The starting design was an 80-residue minibinder with three helices, modelled against a luciferase domain-containing protein. It lay across a patch made mostly of target loops, with its C-terminal tail reaching histidines on the target's strands.

Target sequence: MLSEPRPGPRPTTSDEGPHRQVDQRAPAALWGELVARVFALDGVVEGISQVSPASSRAVFLADLREELAPERSLAPGQRLEPVHLHGVDDTSLHLVLPPARAAELDRLGWAEPHQYADFGTEVMVYGPRDADELEAVVSVVEESLRFARGLDTRTA

Starting binder sequence: NIDVELARKIFEEAMPKTLELQKKNDFPPEAIEKVAKAMKKLLEEFLEKIDEKLKDAKTPEEKKEFLKRSLTRLAGRFLQ

Predicted starting complex, target first:
């Protein structure tokens, strides 16, 4: 489980919606690898985001269409959308996590709160700059999908 | 309930701005078509908990400011 600080200063992000990462973007090849890794995850179906620009790619779950709770979806009241990946001009993700975990990744510099999160579950995760960060971001996506499925890491 | 009425007015002012930004930023037409229903659903859920959400606002001015921030952020949920 990711527990180390993200090296260096936080990226700059937009002040108002749409929420965008505006610097420190993932190199294009690495972003392509992240996209491929995410959409190869078990039970994931790609779709059009319900809450993000058309350039974004939504992660849906083939086996779970309805959110278990509003705070476990980026698009409450619509098809469960736990994660979406922004476009190549951005290279960040939005996703849901347990509130304490979202706050932890914020403190460690991997994430920042969504501009309008009411639940404390919604964060932007910054795009990976190298192979180690790619693994870190994939791991965070996996955490988000467990949270969306009600399989939180609260077991220990 | 006067707080509920204020919240609805603030949200109704925020919704057209959200729709305009969605169109400007090339959101999918399917998302834009569904936004009013989705926003209304989130507003009603917010209103069901309005007393809890306002518990720390001591004055009418603090309530109005909290509602403006919260409901603008709630509408902004559709600008991810």
């Amino acid at each position: 489980m990711l527990s180390e600080p993200r090296p260096g200063p936080r990226p700059t992000t937009s002040d108002e919606g749409p929420h965008r990462q505006v610097d420190q973007r993932a190199p294009a090849a690495l972003w392509g690898e992240l996209v491929a890794r995410v959409f190869a995850l078990d039970g994931v179906v790609e779709g059009i985001s319900q809450v993000s620009p058309a350039s974004s790619r939504a992660v849906f779950l083939a086996d779970l269409r309805e959110e278990l709770a509003p705070e476990r979806s980026l698009a409450p009241g619509q098809r469960l959308e736990p994660v979406h990946l922004h476009g190549v001009d951005d290279t960040s993700l939005h996703l849901v996590l347990p509130p304490a975990r979202a706050a932890e990744l914020d403190r460690l510099g991997w994430a920042e709160p969504h501009q309008y999160a009411d639940f404390g579950t919604e964060v932007m995760v910054y795009g990976p700059r190298d192979a180690d960060e790619l693994e870190a971001v994939v791991s965070v996506v996996e955490e988000s999908l467990r949270f969306a499925r009600g399989l939180d890491t609260r077991t220990a | 309930n006067i707080d509920v009425e204020l919240a609805r007015k603030i949200f109704e002012e925020a919704m057209p701005k959200t729709l305009e930004l969605q169109k400007k930023n090339d959101f999918p037409p399917e998302a834009i078509e569904k936004v009013a229903k989705a926003m209304k659903k989130l507003l009603e859920e917010f209103l069901e908990k309005i007393d809890e959400k306002l518990k720390d606002a001591k004055t009418p001015e603090e309530k109005k400011e909290f509602l403006k921030r919260s409901l603008t952020r709630l509408a902004g949920r559709f600008l991810q």

Around the loop after the binder's first helix, N25 touched target P18, and D26 shared a backbone hydrogen bond with target A54. Binder F27 nestled among target P18, V51, S52 and P53, and binder P28 lay against target I48, P53 and A54. Along the second helix, A31, A38, K41 and L42 met target Q50, Q78, G77 and P76, respectively. On the third, R73 rested on target Y116, while R77 touched target P76 and F119 and formed a salt bridge with target E122. The binder's tail, F78, L79 and Q80, added further packing and hydrogen bonds.

All structures and binding effects described here were computed rather than measured, and however plausible, they remain predictions. Each candidate was made from, and compared with, the best design up to that point, called the baseline.

The swap L79R, in the binder's tail, made the modelled interaction much weaker. The leucine had lain against target G17 while its backbone hydrogen-bonded to that of target H19. With arginine, the binder could not be placed reliably on the target. A long, charged side chain may have been a poor substitute for a compact nonpolar one so near the target's backbone.

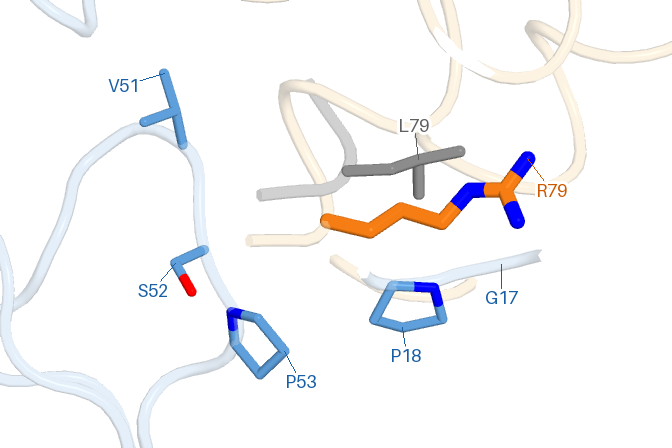
Binder swap L79R, with the old side chain in gray, the new one in orange, and target G17, P18, V51, S52 and P53 in blue. The close-ups each come from a single predicted structure, whose polar contacts are dashed; a bond that most other predictions lack is treated as absent in the text.

With Q80V, at the binder's C-terminus, the modelled interaction weakened. The glutamine had fitted among target V51, L74, H84 and H114, with its side chain hydrogen-bonded to the backbone of L74. Valine kept main-chain hydrogen bonds to target V51, S52 and H86, but lost the one to H94 and all contact with L74. New bonds from binder R77 to target S73 and from binder L79 to target H114 apparently did not compensate for the missing reach and amide group.

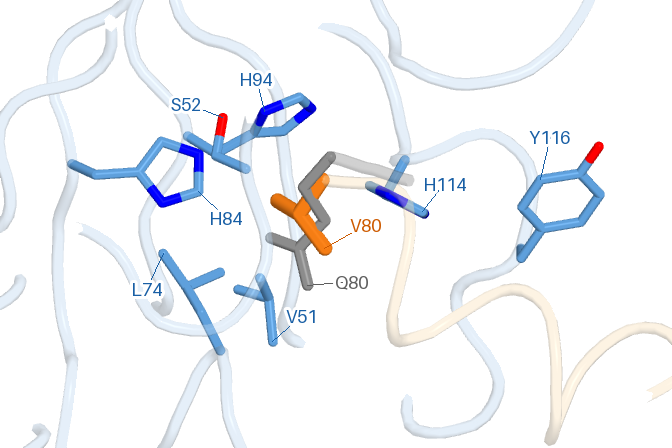
Binder swap Q80V among target V51, S52, L74, H84, H94 and H114.

Q80W put a large aromatic ring at the same position and also gave a weaker modelled interaction. No dependable binding geometry emerged to compare with the hydrogen-bond network of the glutamine. Since both a smaller and a larger hydrophobic residue fared worse, the site seemed to prefer a slender, polar side chain.

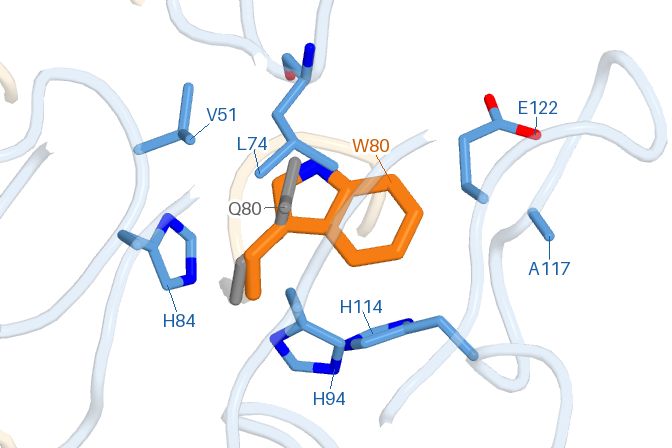
Binder swap Q80W with target V51, L74, H84, H94, H114 and E122.

A38N, on the binder's second helix, strengthened the modelled interaction and became the baseline. The alanine had sat against target Q78, whereas the asparagine only grazed it, and the contacts of binder A31 with target Q50 and binder F78 with target V51 dropped away. An amide is a reasonable neighbour for a glutamine, since both can donate and accept hydrogen bonds, but the contacts in this model did not explain the gain.

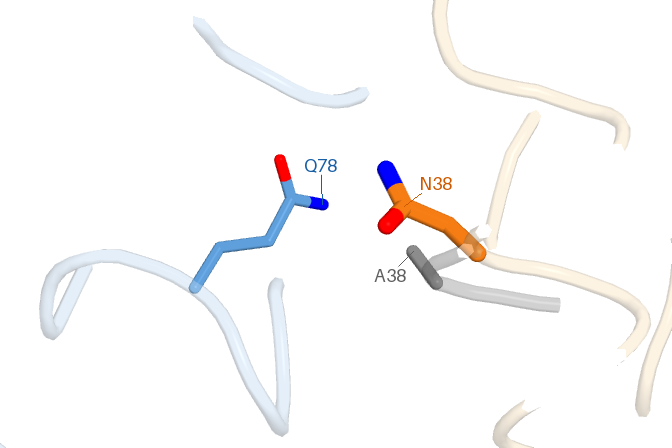
Binder swap A38N beside target Q78.

F27L, in the loop after the binder's first helix, left the modelled interaction far weaker. The phenylalanine had spanned two target loops, touching P18 on one and V51, S52 and P53 on the other. The leucine candidate had no trustworthy placement. Aromatic rings stack well against prolines, and leucine, though hydrophobic, probably lacked the broad, flat face needed here.

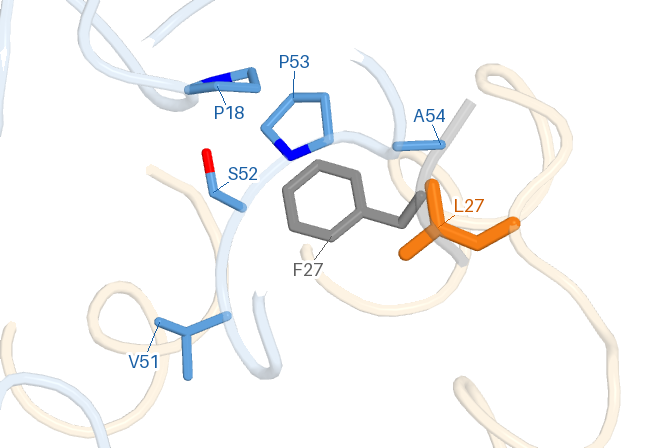
Binder swap F27L, laid onto the earlier design's pose, with target P18, V51, S52, P53 and A54.

At the neighbouring loop position, P28I sharply weakened the modelled interaction. Where proline had pressed against target I48, P53 and A54, isoleucine merely brushed I48 and A54, and binder F27 lost touch with target P18. Proline restricts the backbone, so it may have been shaping the loop as well as providing a contact surface.

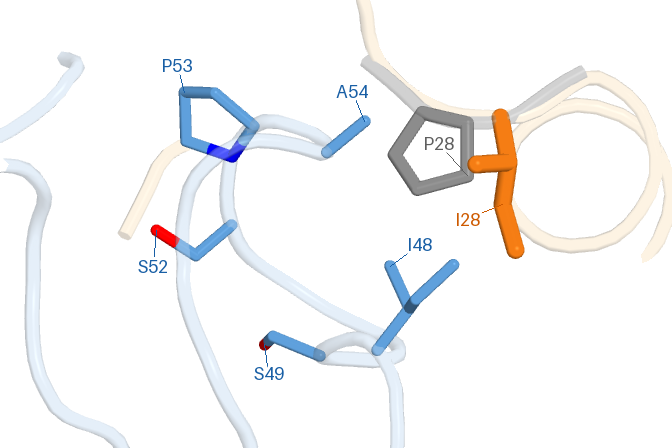
Binder swap P28I near target I48, S49, S52, P53 and A54.

The tail swap L79F produced a much weaker modelled interaction. The leucine's contact with target G17 and backbone bond to target H19 gave way to an uncertain binding mode. Phenylalanine is nonpolar, so charge could not account for both this result and that of L79R. A simpler inference was that the position had little room for a larger side chain.

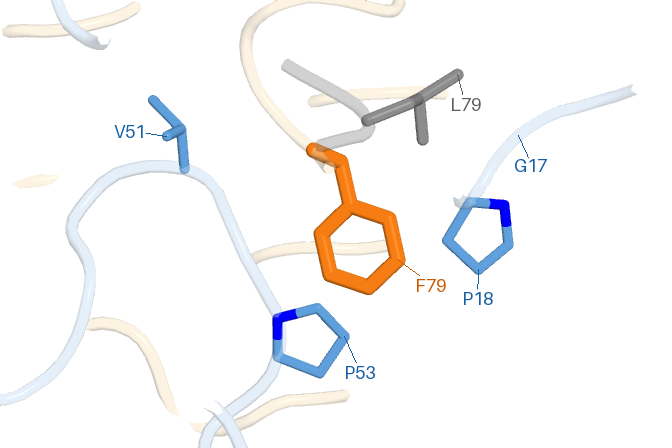
Binder swap L79F with target G17, P18, V51 and P53.

A candidate combining P28V in the loop with L42F on the second helix weakened the modelled interaction greatly. Valine retained target A54 but gave up I48 and P53. The phenylalanine settled against target P76, which the leucine had only skimmed in the baseline. Neither swap was isolated, although the thinner loop contacts resembled those seen with P28I.

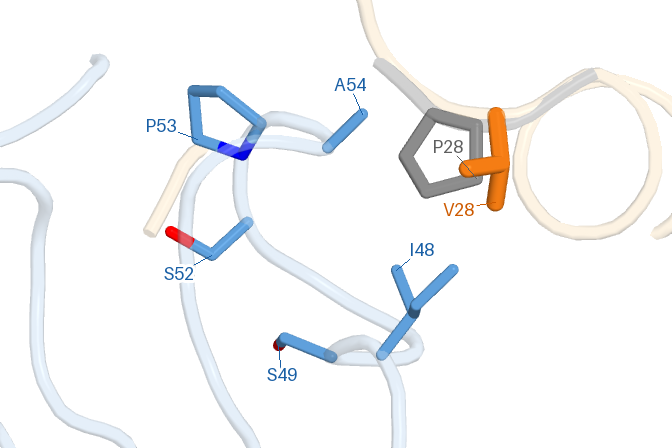
Binder swap P28V alongside target I48, S49, S52, P53 and A54.

K17A, on the binder's first helix, left the modelled interaction essentially unchanged and was not kept. The lysine had made only glancing contact with target E16, and alanine made no lasting contact at all. Opposite charges at the edge of an interface are often well screened by water, which may be why this pair mattered little.

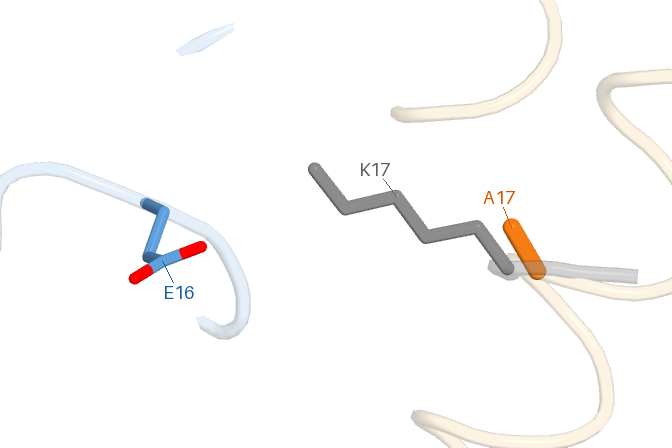
Binder swap K17A near target E16.

With R69K and R73K together on the third helix, the modelled interaction grew stronger, and both swaps joined A38N in the baseline. Binder position 69 had no persistent target contact before or after. At position 73, lysine kept the arginine's contact with target Y116 and also reached target D118. A flexible, positive side chain plausibly suited this aromatic and acidic loop, but the gain could not be assigned to either swap alone.

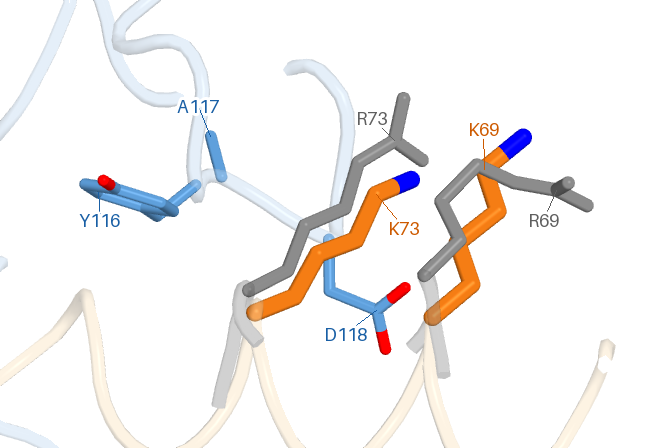
Binder swaps R73K and R69K with target Y116, A117 and D118.

Pairing E5D on the first helix with P28K in the loop made the modelled interaction far weaker. Binder residue 5 stayed out of the interface in both forms. The new lysine touched target I48 and A54 but not P53. Binder F27 also parted from target P18, binder K73 from target D118, and binder K41 lost a hydrogen bond to the backbone of target G77, although binder R77 gained contact with target P76. The loop swap was the likelier cause, given its location.

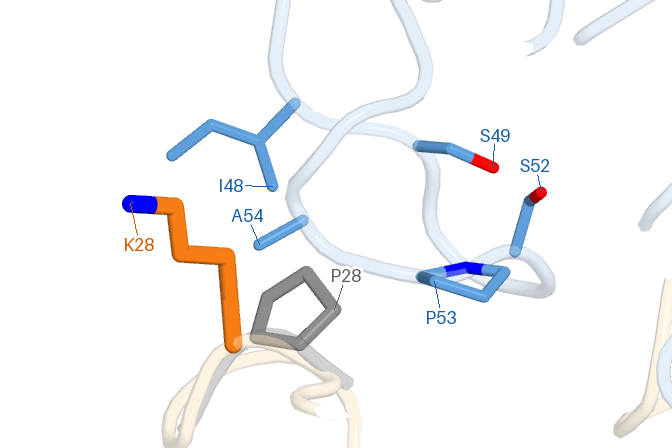
Binder swap P28K with target I48, S49, S52, P53 and A54.

F27W and L42A, made together, weakened the modelled interaction by a wide margin. Tryptophan held on to target S52 and P53 but not P18 or V51, and the alanine scarcely reached target P76. Binder D26 lost its backbone bond to target A54, and binder P28 came away from target I48 and P53, as though the larger ring had displaced the loop. Elsewhere, binder E45 came close to the like-charged target E67, another possible cost.

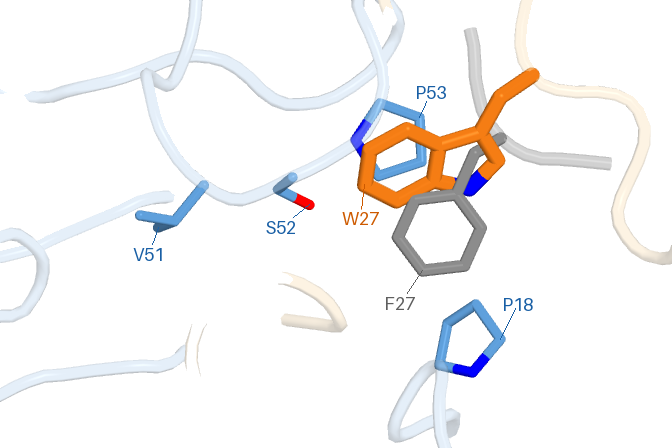
Binder swap F27W, with the old binder laid onto the new pose, beside target P18, V51, S52 and P53.

P28K on its own gave a much weaker modelled interaction. As before, lysine kept target I48 and A54 while losing P53, and the links from binder F27 to target P18 and from binder K41 to target G77 disappeared. E5D was therefore not needed to explain the earlier loss.

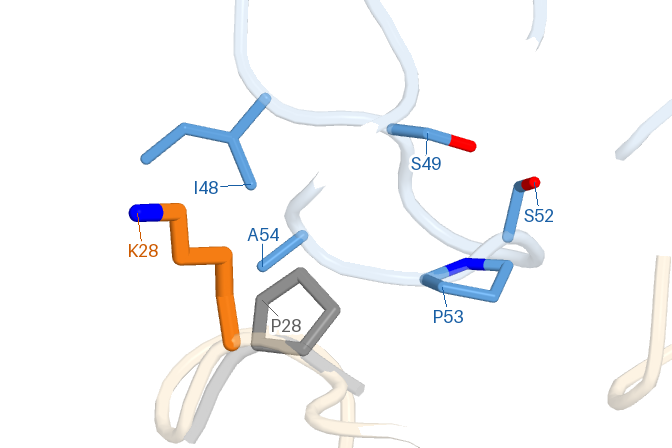
Binder swap P28K beside target I48, P53 and A54.

When P28R was combined with L42A, the modelled interaction weakened steeply. Arginine, like lysine, touched target I48 and A54 and missed P53, while the alanine lost the leucine's contact with target P76. The binder's Q80 gained a main-chain bond to target S52, but its K41 lost the bond to target G77 and its K73 left target D118. The loop contacts suggested that a long side chain could reach some of proline's partners without reproducing its fit.

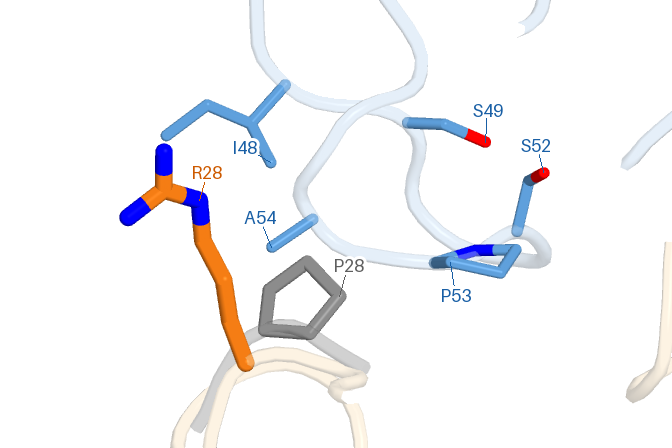
Binder swap P28R near target I48, S49, S52, P53 and A54.

L42A on its own made the modelled interaction stronger and was carried into the baseline. The alanine no longer engaged target P76, and binder R77 took up contact with that proline while leaving target F119. Contacts of binder T72 with target Y116 and binder K73 with target D118 were also lost. Removing bulk may have let the binder settle better around this target loop, though the contacts alone did not establish that. The result pointed to F27W and P28R as the damaging swaps in the earlier pairs containing L42A.

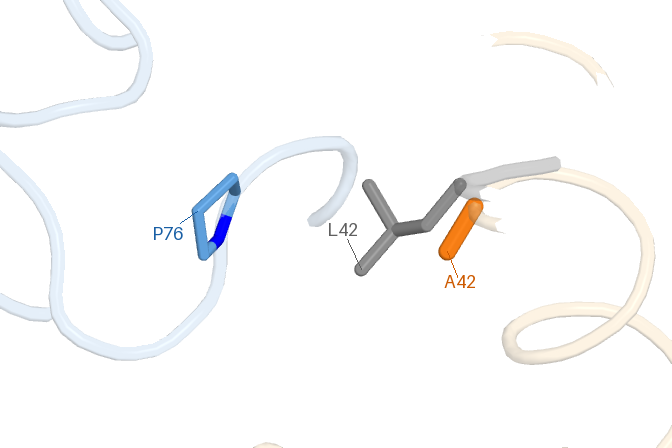
Binder swap L42A beside target P76.

Applied to the baseline that now carried L42A, P28K again left the modelled interaction far weaker. The lysine lay on target I48 and A54 without P53, binder F27 separated from target P18, and the bond from binder K41 to target G77 broke. The improvement on the second helix evidently had not relaxed the loop's preference for proline.

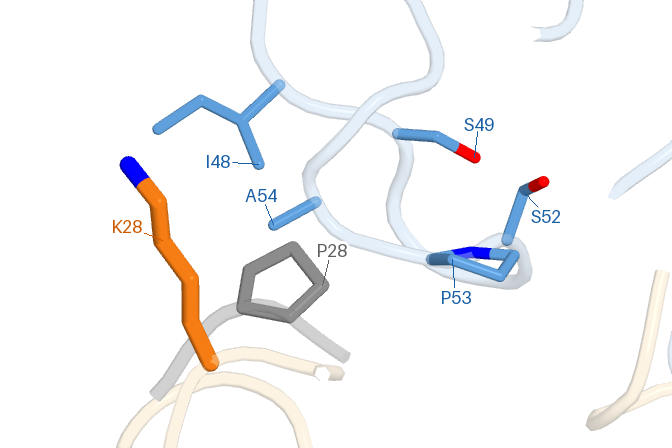
Binder swap P28K shown with target I48, S52, P53 and A54.

Q22M, on the binder's first helix, greatly weakened the modelled interaction. Neither glutamine nor methionine was in sustained contact with the target, so direct contacts offered no explanation. Elsewhere, binder P28 left target P53, and binder N38 and K41 lost the hydrogen bonds they made in the baseline to target Q78 and G77. Binder A31, L79 and Q80 gained packing against target Q50, G17 and H94, respectively. The glutamine may have supported the binder's own structure near the loop, so that replacing it shifted the whole fit.

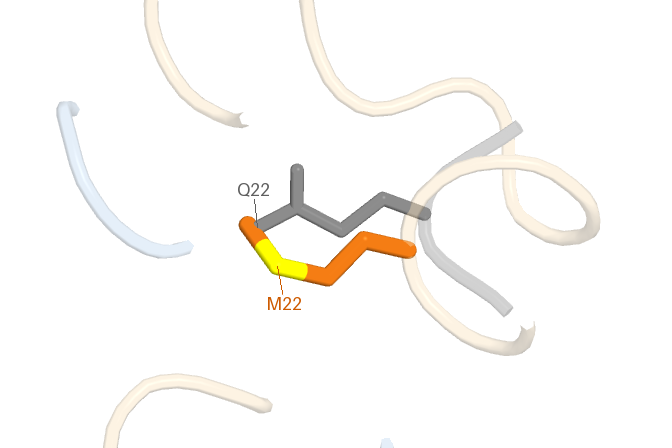
Binder swap Q22M, with no target residue near enough to be drawn.

A31V, on the second helix, made no appreciable difference to the modelled interaction, and the baseline was retained. Valine rested against target Q50, which alanine had hardly reached. Extra nonpolar surface against a polar side chain apparently offered little benefit.

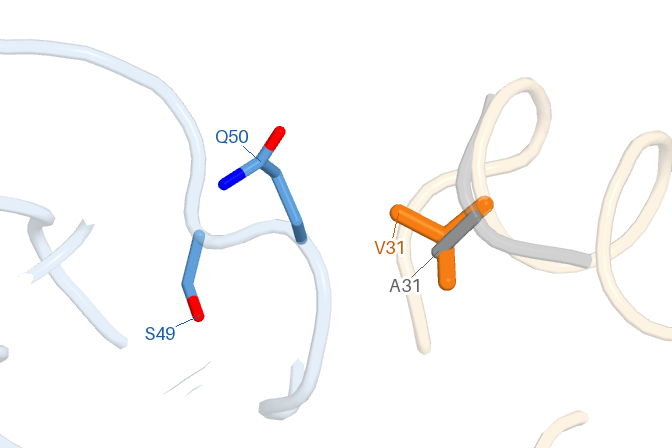
Binder swap A31V with target S49 and Q50.

The best design overall carried A38N, L42A, R69K and R73K. Its modelled interaction was much stronger than that of the starting design, and its interface was predicted with confidence.

Final binder sequence: NIDVELARKIFEEAMPKTLELQKKNDFPPEAIEKVAKNMKKALEEFLEKIDEKLKDAKTPEEKKEFLKKSLTKLAGRFLQ

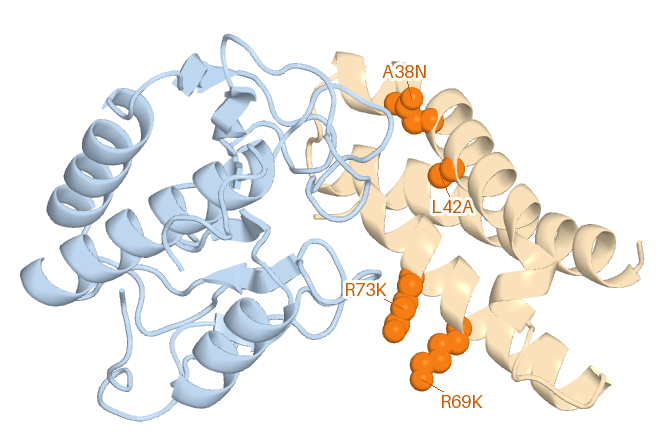
The whole final complex, with the target in pale blue, the binder in pale orange, and side chains that differ from the start as orange spheres.

Taken together, the predictions favored a binder anchored by its loop and its tail. In the loop, they called for phenylalanine at position 27, bridging target P18 and the V51 to P53 stretch, and proline at 28 against target I48, P53 and A54, beside the backbone bond from binder D26. In the tail, they favored leucine at 79 and glutamine at 80, which in the final model hydrogen-bonded to target L74 and H114 through its side chain and to target V51, H86 and H94 through its main chain.

The predicted gains came from the binder's helices: an asparagine at 38, ultimately hydrogen-bonded to target Q78, a small alanine at 42, and lysines at 69 and 73, tested only as a pair. Basic binder residues completed the final interface, with K41 bonded to the backbone of target G77, and R77 lying on target P76 and forming a salt bridge with target D118. The predictions were indifferent to the swaps tried at binder positions 17 and 31. They argued against replacing the binder's P28, shrinking or enlarging F27, adding bulk at L79, making Q80 hydrophobic, or assuming that Q22 was free to change because it lay outside the interface.